The target is a bacterial mRNA interferase.

Target sequence: MNGSFPHRGEIYLASLRTRPARRKVRPVLVVSPDVRNRWAGDILAAPISTHMRPAPTHVLLDRGEGGLPHASVVKCEQITCLDKTLLGPRPLGRPLSLERMREIERALLISLGVFTLPALPAA

Starting binder sequence: MTEEEEKALYERADRLAREYLKKNGATVEALLEFKKNNPELQPYAGIGPLVKELQELADEAEE

Computed backbone of the complex, before any changes:
């Protein structure tokens, strides 16, 4: 039994709180580092949706990535701290590629305002 | 590094970052200041403490 904890880059079905005080099951991408995923009771996750809306904080995933049945978008601006017990028992598939996780990381930095670059000249 | 050492560093980093944010405000600026002042803990103090403090503040405001 490899991975007694959720790993960064894996997608799980999770029970997410919505407003008003309701819970819905949605796919989520685990974005927290594995040191947190291993030792904490909670993890950081970004929800996934099939509603395609362009945004610098959204990352498009193809069908099959992370085990997803349909093309989807990761909404990094909606990152949340989630109790591990709210995750389904197994990831939907293999972790996202390193390339995808780099896109996710950039979108997370944009979402937090941590990564601000001066305007670059036109390519 | 042993698993015991990794766990201890993670737990210390998480606790101290959370305490710092409670005292100084749950902001990106405060988190970055904590990480700058605690370089030995910086690899274990990601954005988790900030997200959790903000979530707790949001939960309190709901009441």
């Amino acid at each position: 039994m490899n991975g007694s904890f959720p790993h960064r880059g894996e997608i799980y079905l999770a029970s997410l709180r919505t407003r008003p005080a309701r819970r819905k099951v949605r796919p989520v991408l685990v974005v927290s580092p594995d040191v947190r995923n291993r030792w904490a009771g909670d993890i950081l996750a970004a929800p996934i949706s099939t509603h395609m809306r362009p945004a610098p904080t959204h990352v498009l995933l193809d069908r099959g990535e992370g085990g997803l049945p349909h093309a989807s978008v990761v909404k990094c601006e909606q990152i949340t701290c989630l109790d591990k017990t709210l995750l389904g028992p197994r990831p939907l598939g293999r972790p996202l590629s390193l390339e995808r996780m780099r896109e996710i990381e950039r979108a997370l930095l944009i979402s937090l305002g941590v990564f601000t670059l001066p305007a670059l000249p036109a390519a | 590094m042993t698993e015991e050492e990794e766990k201890a560093l993670y737990e210390r980093a998480d606790r101290l970052a959370r305490e710092y944010l409670k005292k100084n405000g749950a902001t990106v600026e405060a988190l970055l200041e904590f990480k700058k002042n605690n370089p030995e803990l910086q690899p274990y103090a990601g954005i988790g403490p900030l997200v959790k403090e903000l979530q707790e503040l949001a939960d309190e405001a709901e009441e």

All structures and binding effects here are computational predictions, not experimental measurements.

## Variant 1: V51H

The V51H variant shows poorer predicted binding than the starting design, which remains the incumbent. Val51, in binder helix 3, rests against target Leu44, Thr80 and Cys81. The histidine variant cannot be placed reliably, but a larger, polar ring plausibly suits this partly nonpolar patch less well.

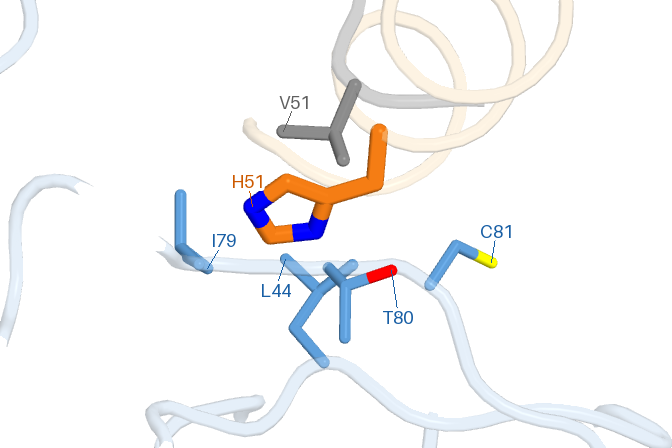
V51H overlaid on the incumbent's pose, with the old side chain gray, the new one orange and target Leu44, Ile79, Thr80 and Cys81 blue. Dashes in these pictures mark polar contacts in a single prediction; the text counts only contacts that most of the models share.

## Variant 2: E6F

E6F modifies binder helix 1, and predicted affinity falls. Glu6 touches target Val35, forms a salt bridge with Arg38 and hydrogen-bonds to Trp39. Phenylalanine can supply neither polar interaction, a likely reason for the loss, although its own pose is uncertain. The binder keeps Glu6.

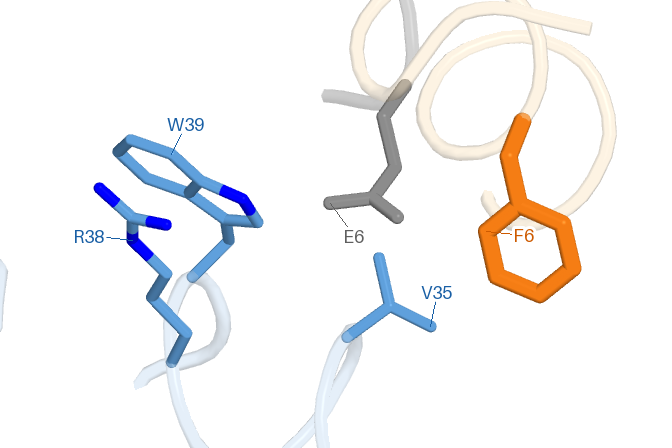
E6F beside target Val35, Arg38 and Trp39.

## Variant 3: I47L

The I47L substitution is predicted to be affinity-enhancing, and this variant becomes the incumbent. In binder helix 3, Ile47 contacts target Leu44 and Leu112, whereas Leu47 retains only Leu112. The contacts do not explain the gain; leucine's greater preference for helices may contribute.

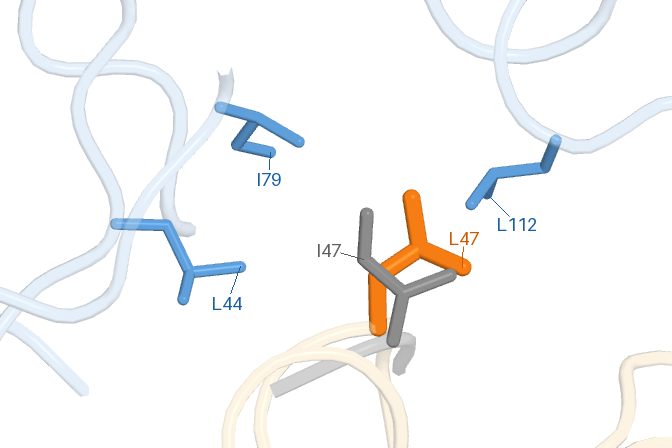
I47L with target Leu44, Ile79 and Leu112.

## Variant 4: Y10Q

Against the incumbent, the Y10Q variant loses heavily on predicted affinity and is dropped. Tyr10, in binder helix 1, lies against target Val35, Arg36, Trp39 and Ala40 and hydrogen-bonds to Arg36. No dependable pose emerges with glutamine, which can form hydrogen bonds but probably cannot replace the ring's broad packing surface.

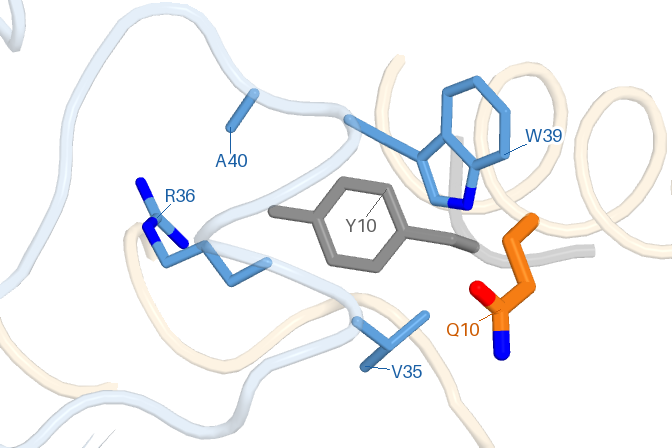
Y10Q overlaid on the incumbent's pose, with target Val35, Arg36, Trp39 and Ala40.

## Variant 5: V51W

After V51W, modelled binding to the target is greatly reduced. In the incumbent, Val51 sits against target Leu44, Ile79 and Thr80. The tryptophan variant's placement is unresolved, but its bulky indole is probably too large for a site that accommodates valine. The binder retains Val51.

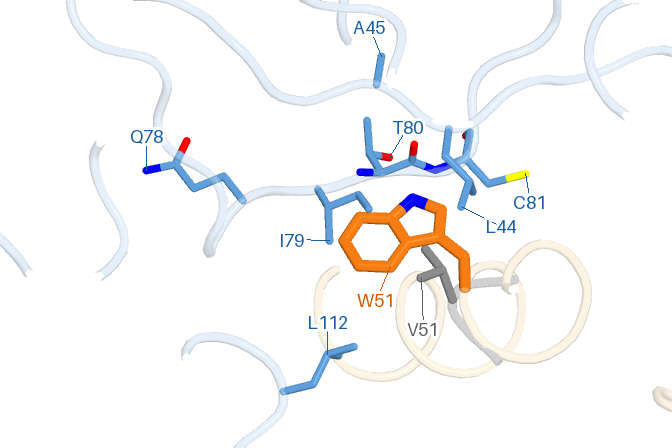
V51W superimposed on the incumbent's pose, with target residues including Leu44, Ile79, Thr80 and Cys81.

## Variant 6: D14E

Comparing D14E with the incumbent gives worse predicted binding, so Asp14 stays in binder helix 1. Both aspartate and glutamate form a salt bridge with target Arg36, leaving the difference unexplained by contacts. The longer side chain may add flexibility without improving the pairing.

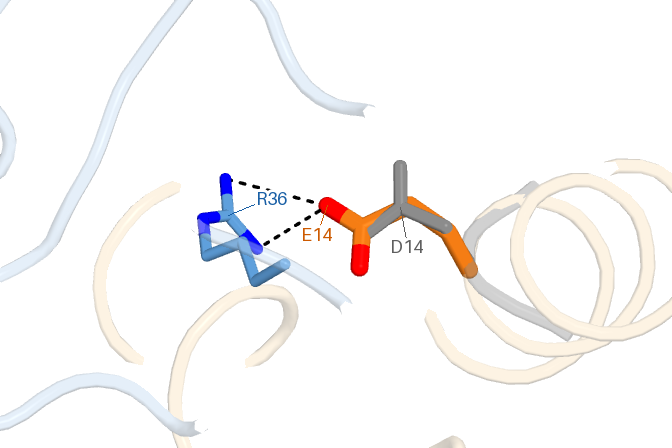
D14E next to target Arg36.

## Variant 7: K7W

The K7W variant shows much poorer predicted binding and is discarded. Lys7, in binder helix 1, leans on target Trp39, and lysine's slender chain and positive charge generally pair well with an aromatic ring. A second tryptophan may crowd this spot, though there is no trustworthy pose to confirm it.

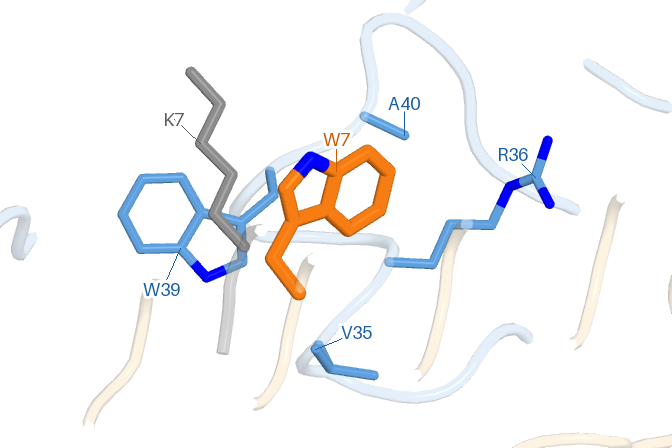
K7W with target Val35, Arg36, Trp39 and Ala40.

## Variant 8: Y10F

Y10F removes a hydroxyl from the binder, and predicted affinity rises sharply. Phe10 keeps tyrosine's packing against target Val35, Arg36, Trp39 and Ala40 while giving up the hydrogen bond to Arg36. Together with Y10Q, this suggests that the ring is what matters, and that the hydroxyl may cost more to bury than its bond returns. Y10F joins I47L in the incumbent.

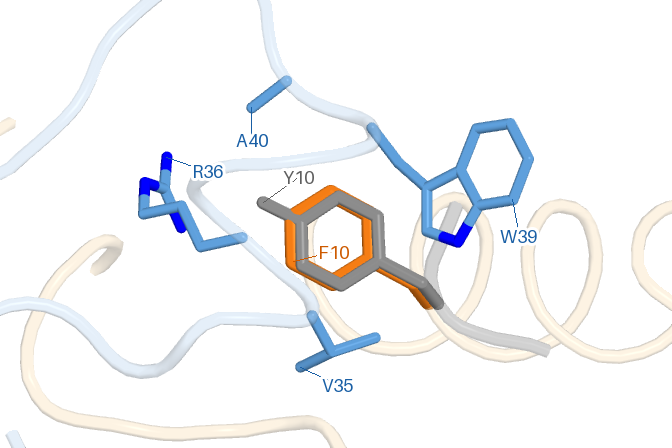
Y10F among target Val35, Arg36, Trp39 and Ala40.

## Variant 9: D14E

Retested in the binder carrying Phe10, D14E is predicted to be roughly affinity-neutral. Glu14 preserves the salt bridge with target Arg36 but also approaches the like charge of target Asp42. Glutamate offers no advantage in either background, and the incumbent keeps Asp14.

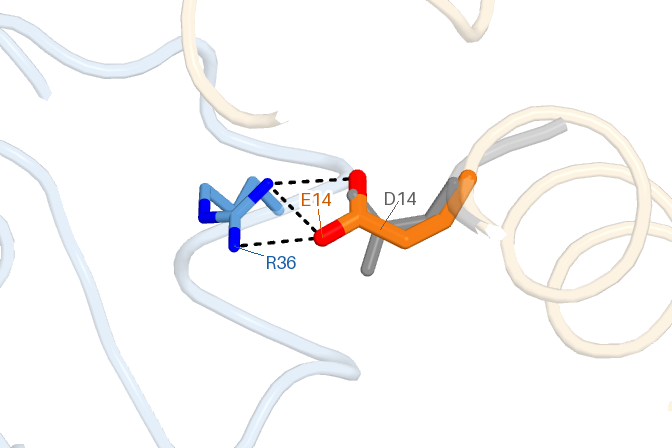
D14E shown with target Arg36.

## Variant 10: E3D

Against the incumbent, the E3D variant wins on predicted affinity and takes its place. Near the start of binder helix 1, Asp3 keeps the salt bridge with target Arg38 and the contact with Trp39, but loses glutamate's packing against Arg38. Elsewhere, binder Glu6 regains its salt bridge with target Arg38, and binder Gln55 picks up packing against target Thr80 and Cys81. The shorter acid may let the wider interface settle more closely.

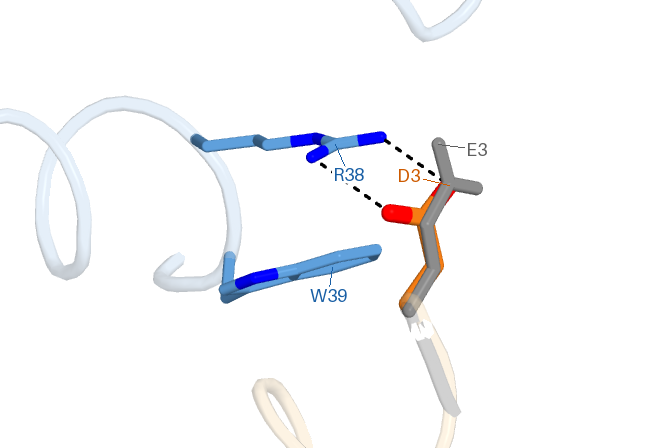
E3D beside target Arg38 and Trp39.

## Variant 11: V51K

Expected binding after V51K is much weaker, and the incumbent stands. The variant has no reliable pose, but lysine would bring a long, charged side chain to where binder Val51 meets target Leu44, Ile79 and Thr80. Histidine, tryptophan and lysine are all larger than valine, so limited room could explain all three results.

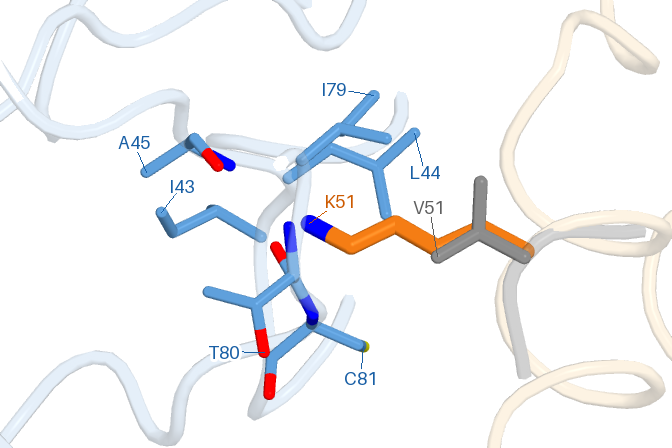
V51K overlaid on the incumbent's pose, with target residues including Leu44, Ile79, Thr80 and Cys81.

## Variant 12: L50A

Set beside the incumbent, L50A gives far worse computed binding and is not kept. Leu50, in binder helix 3, only grazes target Leu112, and Ala50 makes no consistent contact with the target. So small a change in contact hardly explains the drop. Leucine may instead support the binder's fold or position its neighbours.

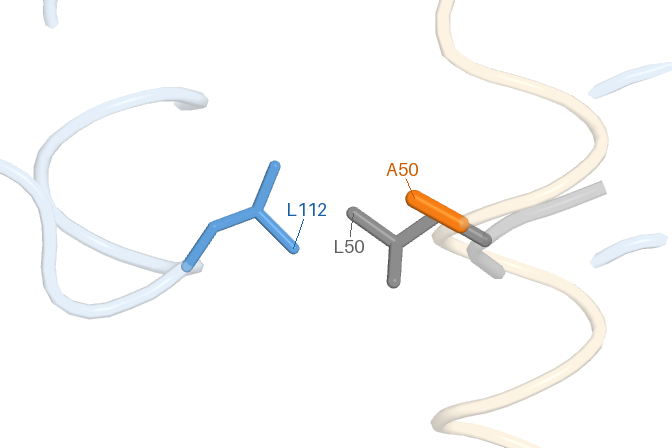
L50A with target Leu112.

## Variant 13: K7M

The K7M variant shows far poorer predicted binding, so the binder keeps Lys7. Methionine still lies against target Trp39, as lysine does, so simply touching that ring is not enough. Both K7M and K7W remove a positive charge, which may favor the ring or stabilize the acid-rich binder helix.

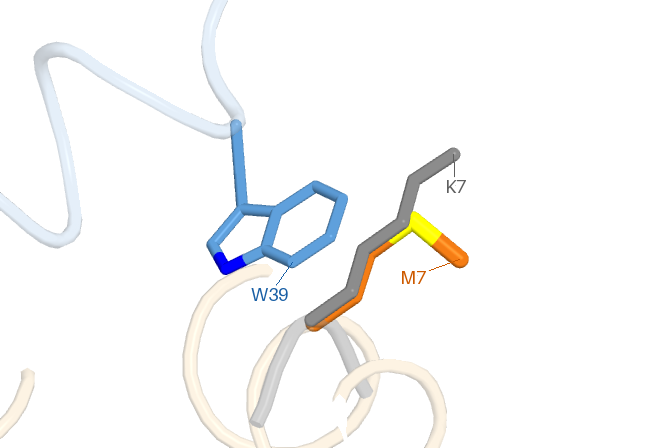
K7M next to target Trp39.

## Variant 14: D14Y

With the binder modified by D14Y, predicted affinity falls steeply, and the incumbent is unchanged. Tyrosine cannot reproduce the salt bridge from binder Asp14 to target Arg36, and the resulting complex is too uncertain to interpret. The milder results with glutamate suggest that negative charge matters here, though bulk may also count.

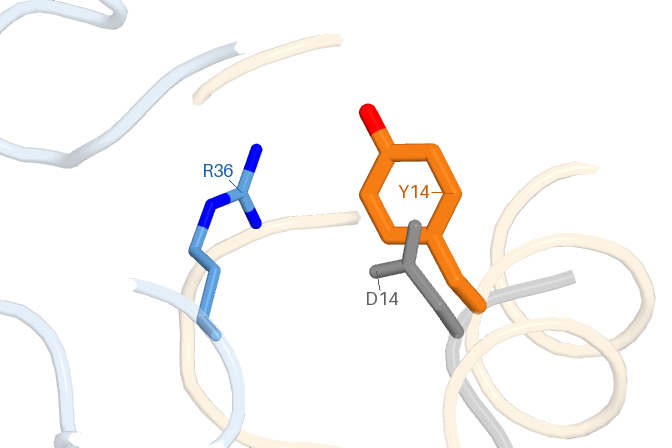
D14Y with target Arg36.

## Variant 15: F10L

The F10L substitution is predicted to be strongly affinity-reducing and is set aside. Leu10 still reaches target Arg36, Trp39 and Ala40 but loses phenylalanine's contact with Val35. Binder Glu6 also loses its salt bridge with target Arg38, while binder Val51 gains contact with target Cys81. Hydrophobicity alone appears insufficient without the ring's breadth.

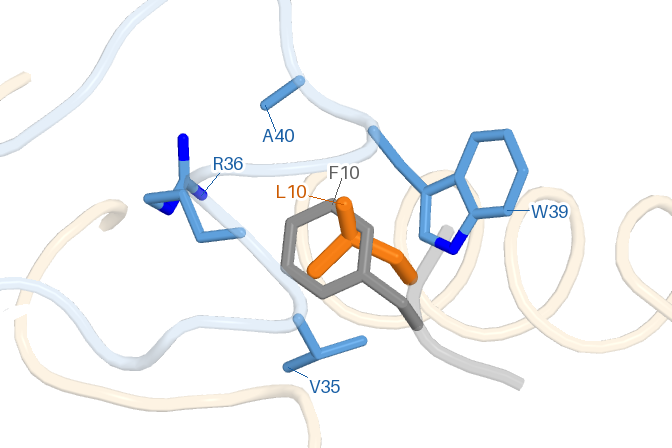
F10L with target Val35, Arg36, Trp39 and Ala40.

## Variant 16: E6W

Against the incumbent, the E6W variant loses by a wide margin on predicted affinity and is not adopted. Binder Glu6 contacts target Val35 and Trp39, pairs with Arg38 and hydrogen-bonds to Trp39. As with phenylalanine, the variant cannot be positioned with confidence. Aromatic bulk seems a poor replacement for the carboxylate's polar interactions.

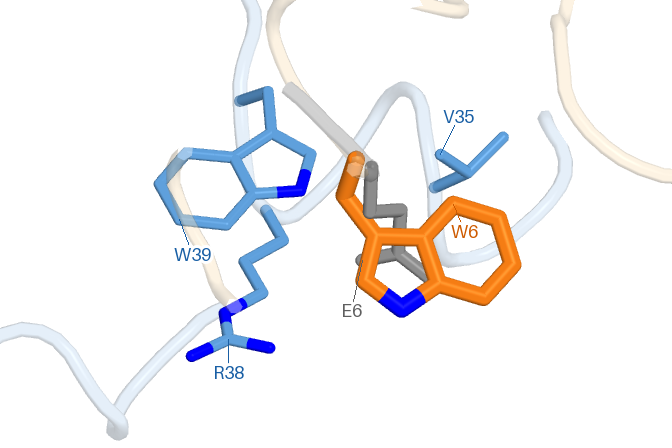
E6W superimposed on the incumbent's pose, with target Val35, Arg38 and Trp39.

## Final design

The best design carries E3D, Y10F and I47L, and is predicted to bind far better than the starting design, with a confidently modelled interface.

Final binder sequence: MTDEEEKALFERADRLAREYLKKNGATVEALLEFKKNNPELQPYAGLGPLVKELQELADEAEE

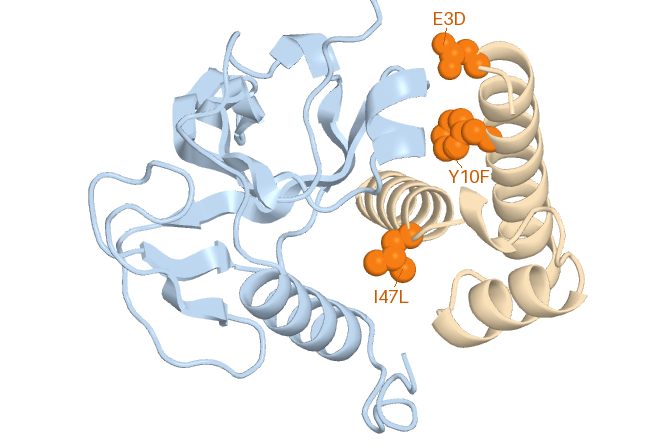
The whole final complex, with the target pale blue, the binder pale orange and side chains that differ from the start as orange spheres.

## What the target wants from a binder

At the target surface formed by Val35, Arg36, Arg38, Trp39 and Ala40, the predictions favor an aromatic ring flanked by charged residues on binder helix 1. Phenylalanine is preferred at position 10 over tyrosine, leucine or glutamine. Binder Asp3 and Glu6 pair with target Arg38, binder Asp14 pairs with target Arg36, and binder Lys7 lies against target Trp39. At positions 3 and 14, the shorter acid does as well as or better than glutamate.

On binder helix 3, the predictions favor aliphatic side chains: Leu47 against target Leu112, compact Val51 against target Leu44, Ile79 and Thr80, and leucine at position 50 despite its marginal contact. Other modelled contacts are untested by substitution, including binder Val28 with target Leu112 and Val114, binder Tyr44 with target Val35, binder Lys52 with target Asp42, and binder Gln55 with target Thr80 and Cys81.

In the binder, the predictions argue against aromatic replacements for Glu6 or Asp14, uncharged hydrophobic replacements for Lys7, large or charged side chains at position 51, trimming Leu50 to alanine, and giving up the ring at position 10.